Q: The target is the cell wall synthesis protein Wag31 from Saccharomonospora.

Target sequence: MSFTAEDIREIHFDNAPLGRRGYAKAEVDAFVTRIAETLEGEDDLTAAEVHHVQFGRPLLGRRGYDEQQVDEFLDAVEEQLANSNPLGRVPTRTRVHES

Starting minibinder: GPINLSEEETAELADVLMARVRRENPEEFEEGEPLLSDEDLRFMRFNVEQVVREAAERGSLDEDEMADEAGFIILRYFRRARRRAARAAQ

The two are predicted to dock like this:
Amino acid sequence: MSFTAEDIREIHFDNAPLGRRGYAKAEVDAFVTRIAETLEGEDDLTAAEVHHVQFGRPLLGRRGYDEQQVDEFLDAVEEQLANSNPLGRVPTRTRVHES
Amino acid sequence: GPINLSEEETAELADVLMARVRRENPEEFEEGEPLLSDEDLRFMRFNVEQVVREAAERGSLDEDEMADEAGFIILRYFRRARRRAARAAQ
Repeated sequence: MSFTAEDIREIHFDNAPLGRRGYAKAEVDAFVTRIAETLEGEDDLTAAEVHHVQFGRPLLGRRGYDEQQVDEFLDAVEEQLANSNPLGRVPTRTRVHES
Repeated sequence: GPINLSEEETAELADVLMARVRRENPEEFEEGEPLLSDEDLRFMRFNVEQVVREAAERGSLDEDEMADEAGFIILRYFRRARRRAARAAQ
């Protein structure tokens, strides 16, 4: 199953269960936006960047997104990005692909 | 003010945190735990070292606080690896 950018922008995550931290919502939301932009060709996230992304804990007294839901979503995105460019990388030489 | 750490001291503290997280979360590290790739190990270590660096910048090397932050990173790497291994076995 492939996500479209619209699917990405409409994604919903539950709050982490009570007593659990979860991922900081603003950080997850910003990364989800980058995923949508990547699918639109406006950004260039790679499967590796999705694989290694880190999110902080929510501020004290705030609830974060459910970690398992976010991680399962990111795993699916990573697989989709890897399948779209199955070569992975060919970094025979450092390249600056950033604008 | 900030605490100055050498790269060697940072790496040593990261090792302490990694060992502590394993010790305090035995259920996450039962026999047959998934192996992390070399790339995962490098990134995980780098991120744990960043926990140490940020604590030093704040002027406090509270081991309990650092272990809590490092555990958040470490356990996620192993949980994701475990999930991927389980999916591959289907």

A: Every structure and outcome here is computed rather than measured, with each effect judged by comparing the scores of predicted interfaces.

Q: What does R to H at position 76 of the binder do?

A: The mutant ranks far worse, so the starting design remains the baseline. R76, in helix 4, lies against target Y23, hydrogen-bonds to it and to the V53 backbone, and forms a salt bridge with target D71. Histidine keeps the hydrogen bonds but gives up the packing and the bridge. Binder N47 also leaves target Q54, while new contacts appear elsewhere, so the cause is hard to isolate.

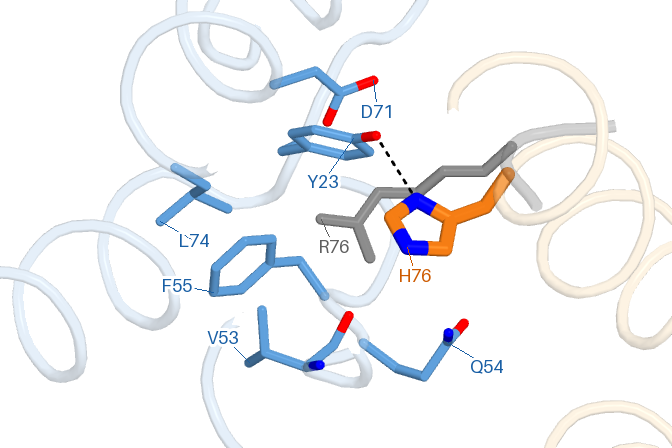
R to H at position 76 near target Y23, V53 and D71, with the old side chain gray, the new one orange and target residues blue. These views use one predicted model apiece and draw its polar contacts as dashes; the discussion ignores those that don't recur across predictions.

Q: How about F to D at position 72?

A: This edit is predicted to be helpful, and the mutant becomes the baseline. F72, in helix 4, rests against target Y23 and R57. Aspartate instead makes salt bridges with target R21 and R57, suggesting that this basic patch suits a negative charge better than an aromatic ring. Elsewhere, binder R87 gains a bridge to target D75, and binder N47 loses its packing with target Q54.

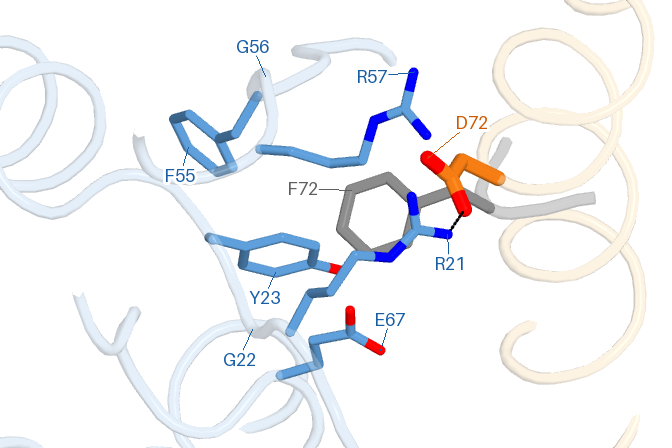
F to D at position 72, with target R21, Y23 and R57.

Q: What happens with F to Q at position 43?

A: It is far inferior by the score and is dropped. F43, in helix 3, sits against target H52, as does the glutamine. A flexible, polar amide probably makes a poorer partner for the histidine ring than a flat, nonpolar surface does. Other contacts rearrange too, including loss of the bridge from binder R87 to target D75.

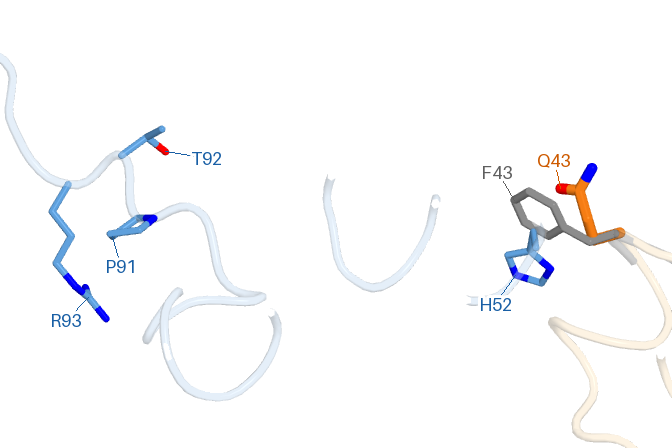
F to Q at position 43, beside target H52 and T92.

Q: And F to R at position 43?

A: That mutant ranks far worse than the baseline, so F43 stays. Arginine still reaches target H52, but binder Y77 stops packing against that histidine. A long, charged side chain may disrupt the aromatic surroundings that F43 and Y77 give it.

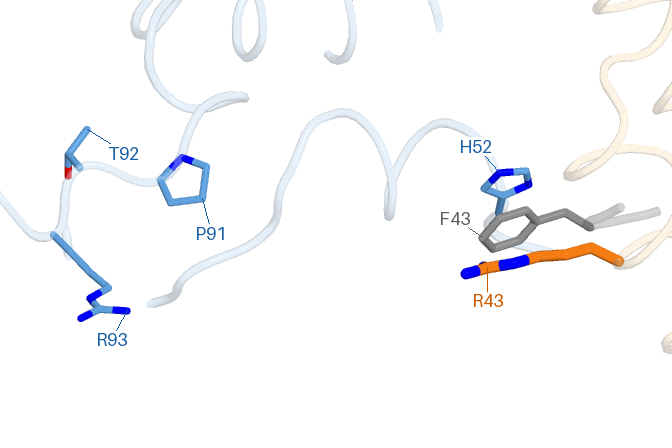
F to R at position 43, with target H52, T92 and R93.

Q: What comes of R to E at position 80?

A: The edit is predicted to be very harmful and is not kept. In the baseline, R80 extends from helix 4 to hydrogen-bond with the target's H51 backbone, lie against D71 and pair with D75. The mutant cannot be placed reliably on the target, so its contacts are unknown. Repulsion between glutamate and those two aspartates is a plausible cause.

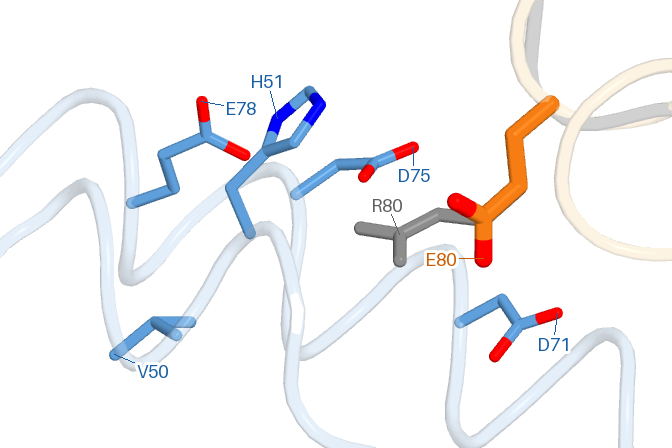
R to E at position 80, overlaid on the earlier design's pose near target H51, D71 and D75.

Q: How does N to H at position 47 fare?

A: It ranks better and joins D72 in the baseline. N47, in helix 3, only grazes target H52 and Q54. Histidine hydrogen-bonds to the H52 backbone and settles against Q54, so its larger, still polar side chain seems to close a gap. The gain comes even though binder E39 no longer packs against target H52.

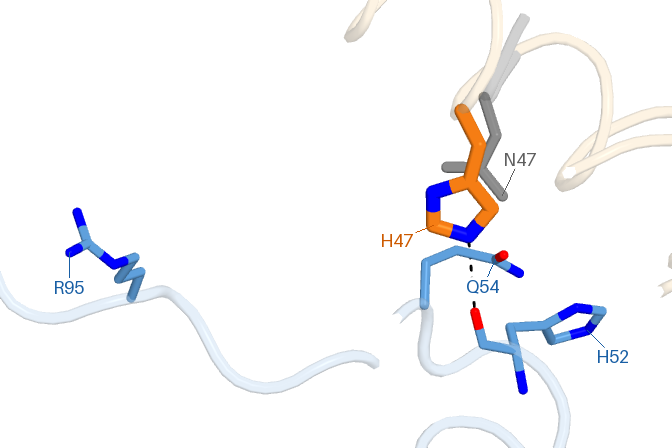
N to H at position 47, next to target H52 and Q54.

Q: What about F to V at position 43?

A: The mutant is inferior by the score, and the baseline stands. Valine touches target H52, as phenylalanine does, so the contacts alone do not explain the drop. It preserves the nonpolar character, but probably covers less of the histidine.

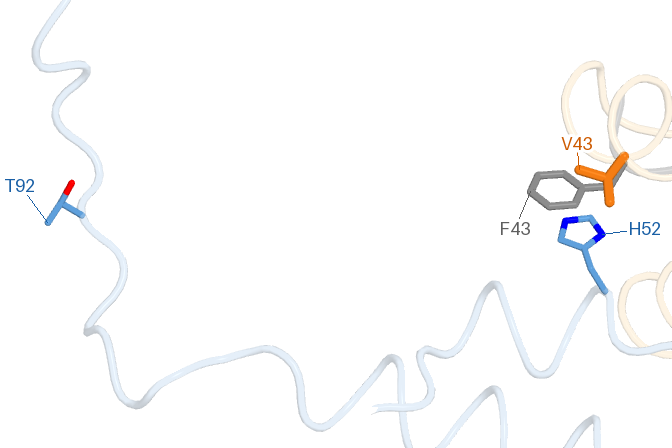
F to V at position 43, with target H52 and T92.

Q: And F to I at position 43?

A: This also ranks worse and is set aside. Isoleucine maintains the contact with target H52, while binder R87 loses its bridge to target D75. Being larger than valine is evidently not enough, which suggests that the ring's flat shape matters along with its hydrophobicity.

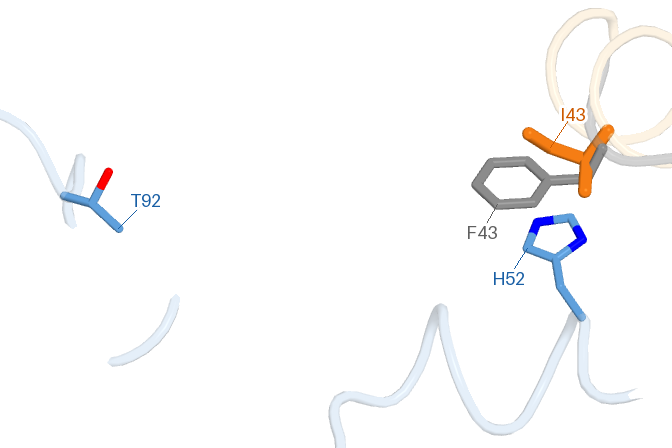
F to I at position 43, near target H52 and T92.

Q: What is the effect of R to E at position 84?

A: It is predicted to be very harmful, so R84 stays. This helix 4 arginine only brushes target H51 and D75, and glutamate just skims H51, yet the binder shifts on the target. Binder R80 loses its contacts with target D71 and D75, and binder D72 ends up near the like-charged target E67. A negative charge by the acidic patch may push the helix out of place, even from a position with little direct contact.

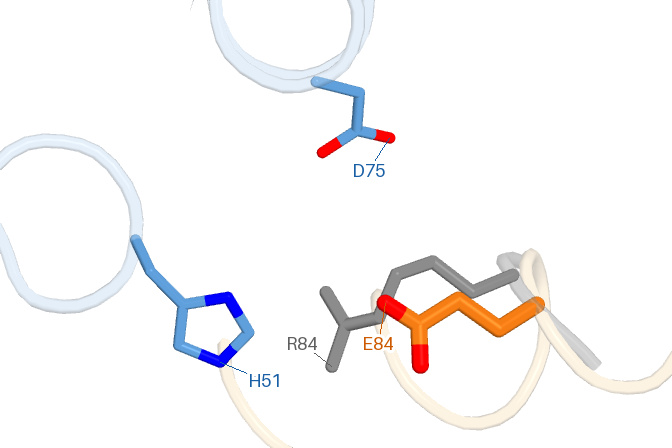
R to E at position 84, with target H51 and D75.

Q: Where does R to Y at position 83 land?

A: It ranks about level with the baseline, which is unchanged. R83, in helix 4, forms a salt bridge with target D75, whereas tyrosine finds no lasting partner. Binder R84 picks up a bridge to target E78, which may offset the loss.

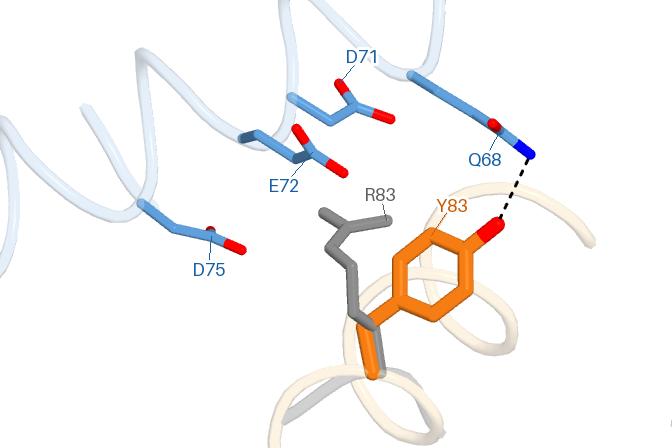
R to Y at position 83, near target D71, E72 and D75.

Q: What does F to N at position 43 do?

A: The mutant is far inferior by the score and is discarded. Asparagine still meets target H52, but binder H47 loses its hydrogen bond to that residue's backbone. New contacts from binder R84 to target H51 and E78 do not appear to compensate. The polar replacements for F43 all cost more than the nonpolar ones, pointing to a preference for hydrophobic surface here.

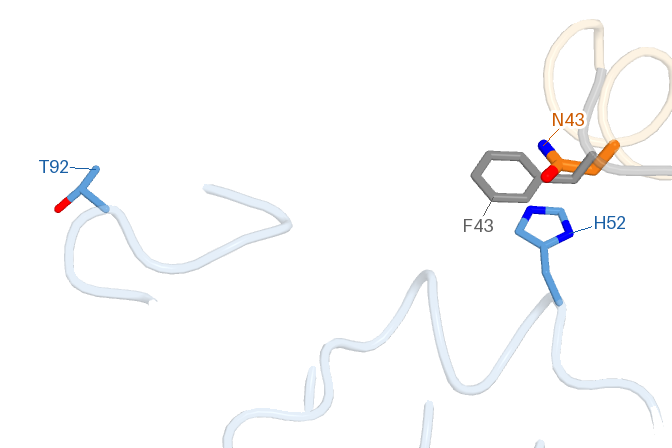
F to N at position 43, beside target H52 and T92.

Q: How about D to Y at position 40?

A: It ranks far worse and is not carried forward. D40, in helix 3, hydrogen-bonds to target H51. With tyrosine, the prediction finds no dependable arrangement of the complex. The bulky ring may be unable to reproduce the bond made by the short carboxylate.

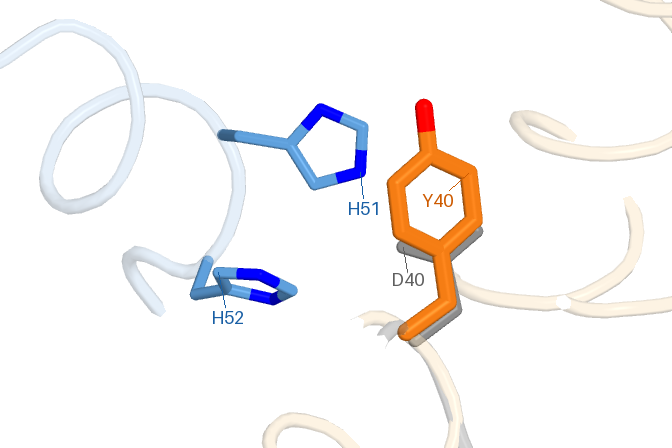
D to Y at position 40, overlaid on the earlier design's pose beside target H51 and H52.

Q: What happens with R to K at position 87?

A: The edit is predicted to be harmless but brings no gain, so the baseline keeps R87. This helix 4 arginine pairs with target D75, while lysine makes only glancing contact with target E79. The bridge seems dispensable, perhaps because other binder arginines already engage D75.

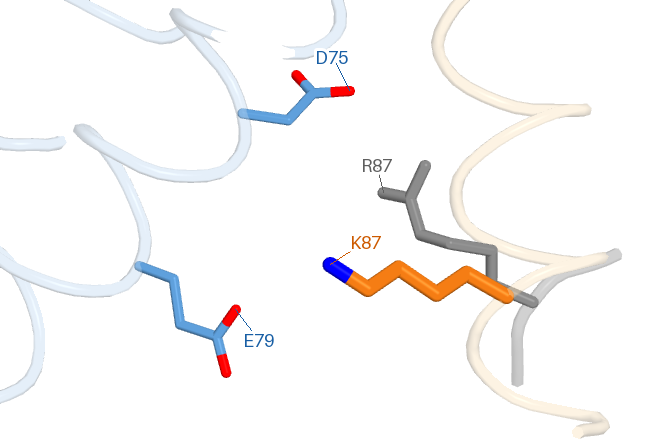
R to K at position 87, with target D75 and E79.

Q: And D to R at position 40?

A: By the score it is far inferior, and D40 stays. The edit removes the carboxylate that bonds to target H51, and the resulting pose is too uncertain to read. Arginine and tyrosine are both larger than aspartate and both lack its negative charge, so size, charge or both could be responsible.

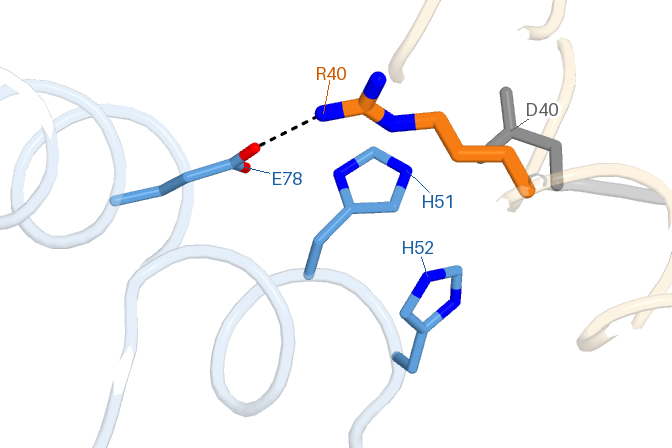
D to R at position 40, near target H51, H52 and E78.

Q: What comes of R to T at position 76?

A: This mutant is superior by the score and becomes the baseline. Threonine hardly reaches target Y23 and Q54, giving up the arginine's bonds to Y23, V53 and D71. Binder R80 takes over the hydrogen bonds to target Y23 and the V53 backbone, releasing the H51 backbone and D75. Binder Y77 moves its packing from target H52 to Q54.

A small residue may make room for R80, whereas histidine keeps those hydrogen-bond partners occupied without supplying a salt bridge. The histidine mutant comes from a different baseline, though, so that comparison is tentative.

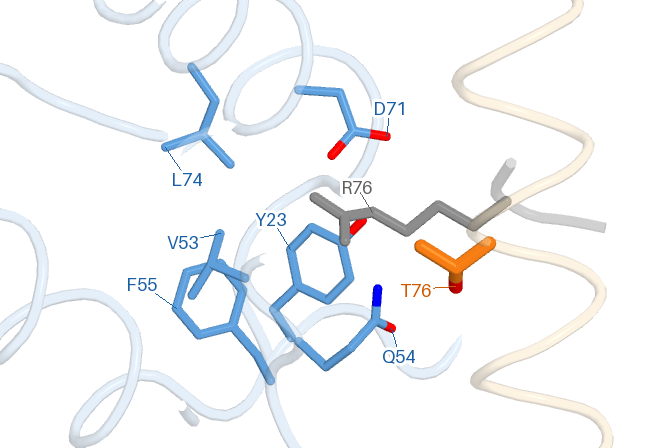
R to T at position 76, with target Y23, V53, Q54 and D71.

Q: How does R to Y at position 87 fare?

A: The ranking is essentially unchanged, and the edit is not adopted. Tyrosine loses the bridge to target D75 and forms no consistent contact in its place. As with lysine, the result suggests that this position contributes little.

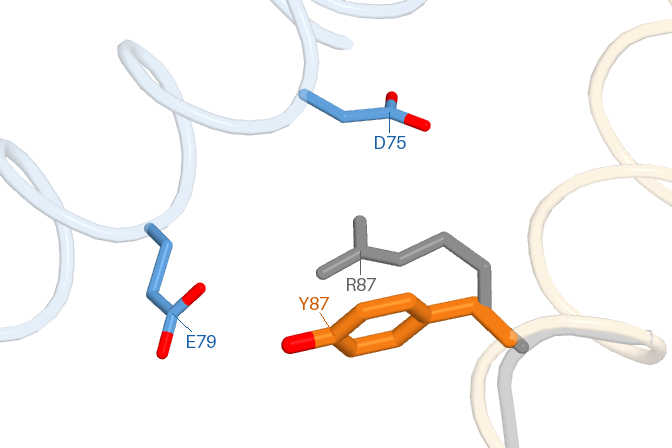
R to Y at position 87, beside target D75 and E79.

Q: Which design is best overall?

A: It combines F to D at position 72, N to H at position 47 and R to T at position 76. It ranks far better than the start, and its interface is predicted with confidence.

Final sequence: GPINLSEEETAELADVLMARVRRENPEEFEEGEPLLSDEDLRFMRFHVEQVVREAAERGSLDEDEMADEAGDIILTYFRRARRRAARAAQ

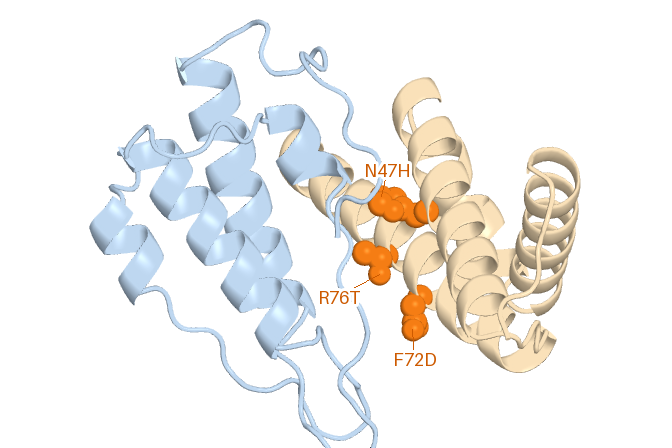
The whole final complex, with the target pale blue, the binder pale orange and side chains that differ from the start as orange spheres.

Q: So what does this target want from a binder?

A: On helix 3, the predictions favor a close fit around target H51, H52 and Q54. That means a short acidic side chain at binder position 40, phenylalanine at 43 and histidine at 47, where it can both pack and hydrogen-bond.

On helix 4, they favor complementary charges. Binder D72 pairs with target R21 and R57, with binder D68 also reaching R21. Binder R79, R80, R83 and R84 face the acidic patch of target E67, D71, D75 and E78. R80 appears central, and a small threonine at 76 seems to let it reach target Y23 and V53. The roles of D68 and R79 rest on modelled contacts alone.

The predictions argue against acidic residues at 80 or 84, bulky replacements at 40, histidine at 76, and aliphatic or especially polar substitutes for F43. Positions 83 and 87 each tolerate the replacements tried, so a salt bridge in a model does not by itself show that a residue matters to predicted binding.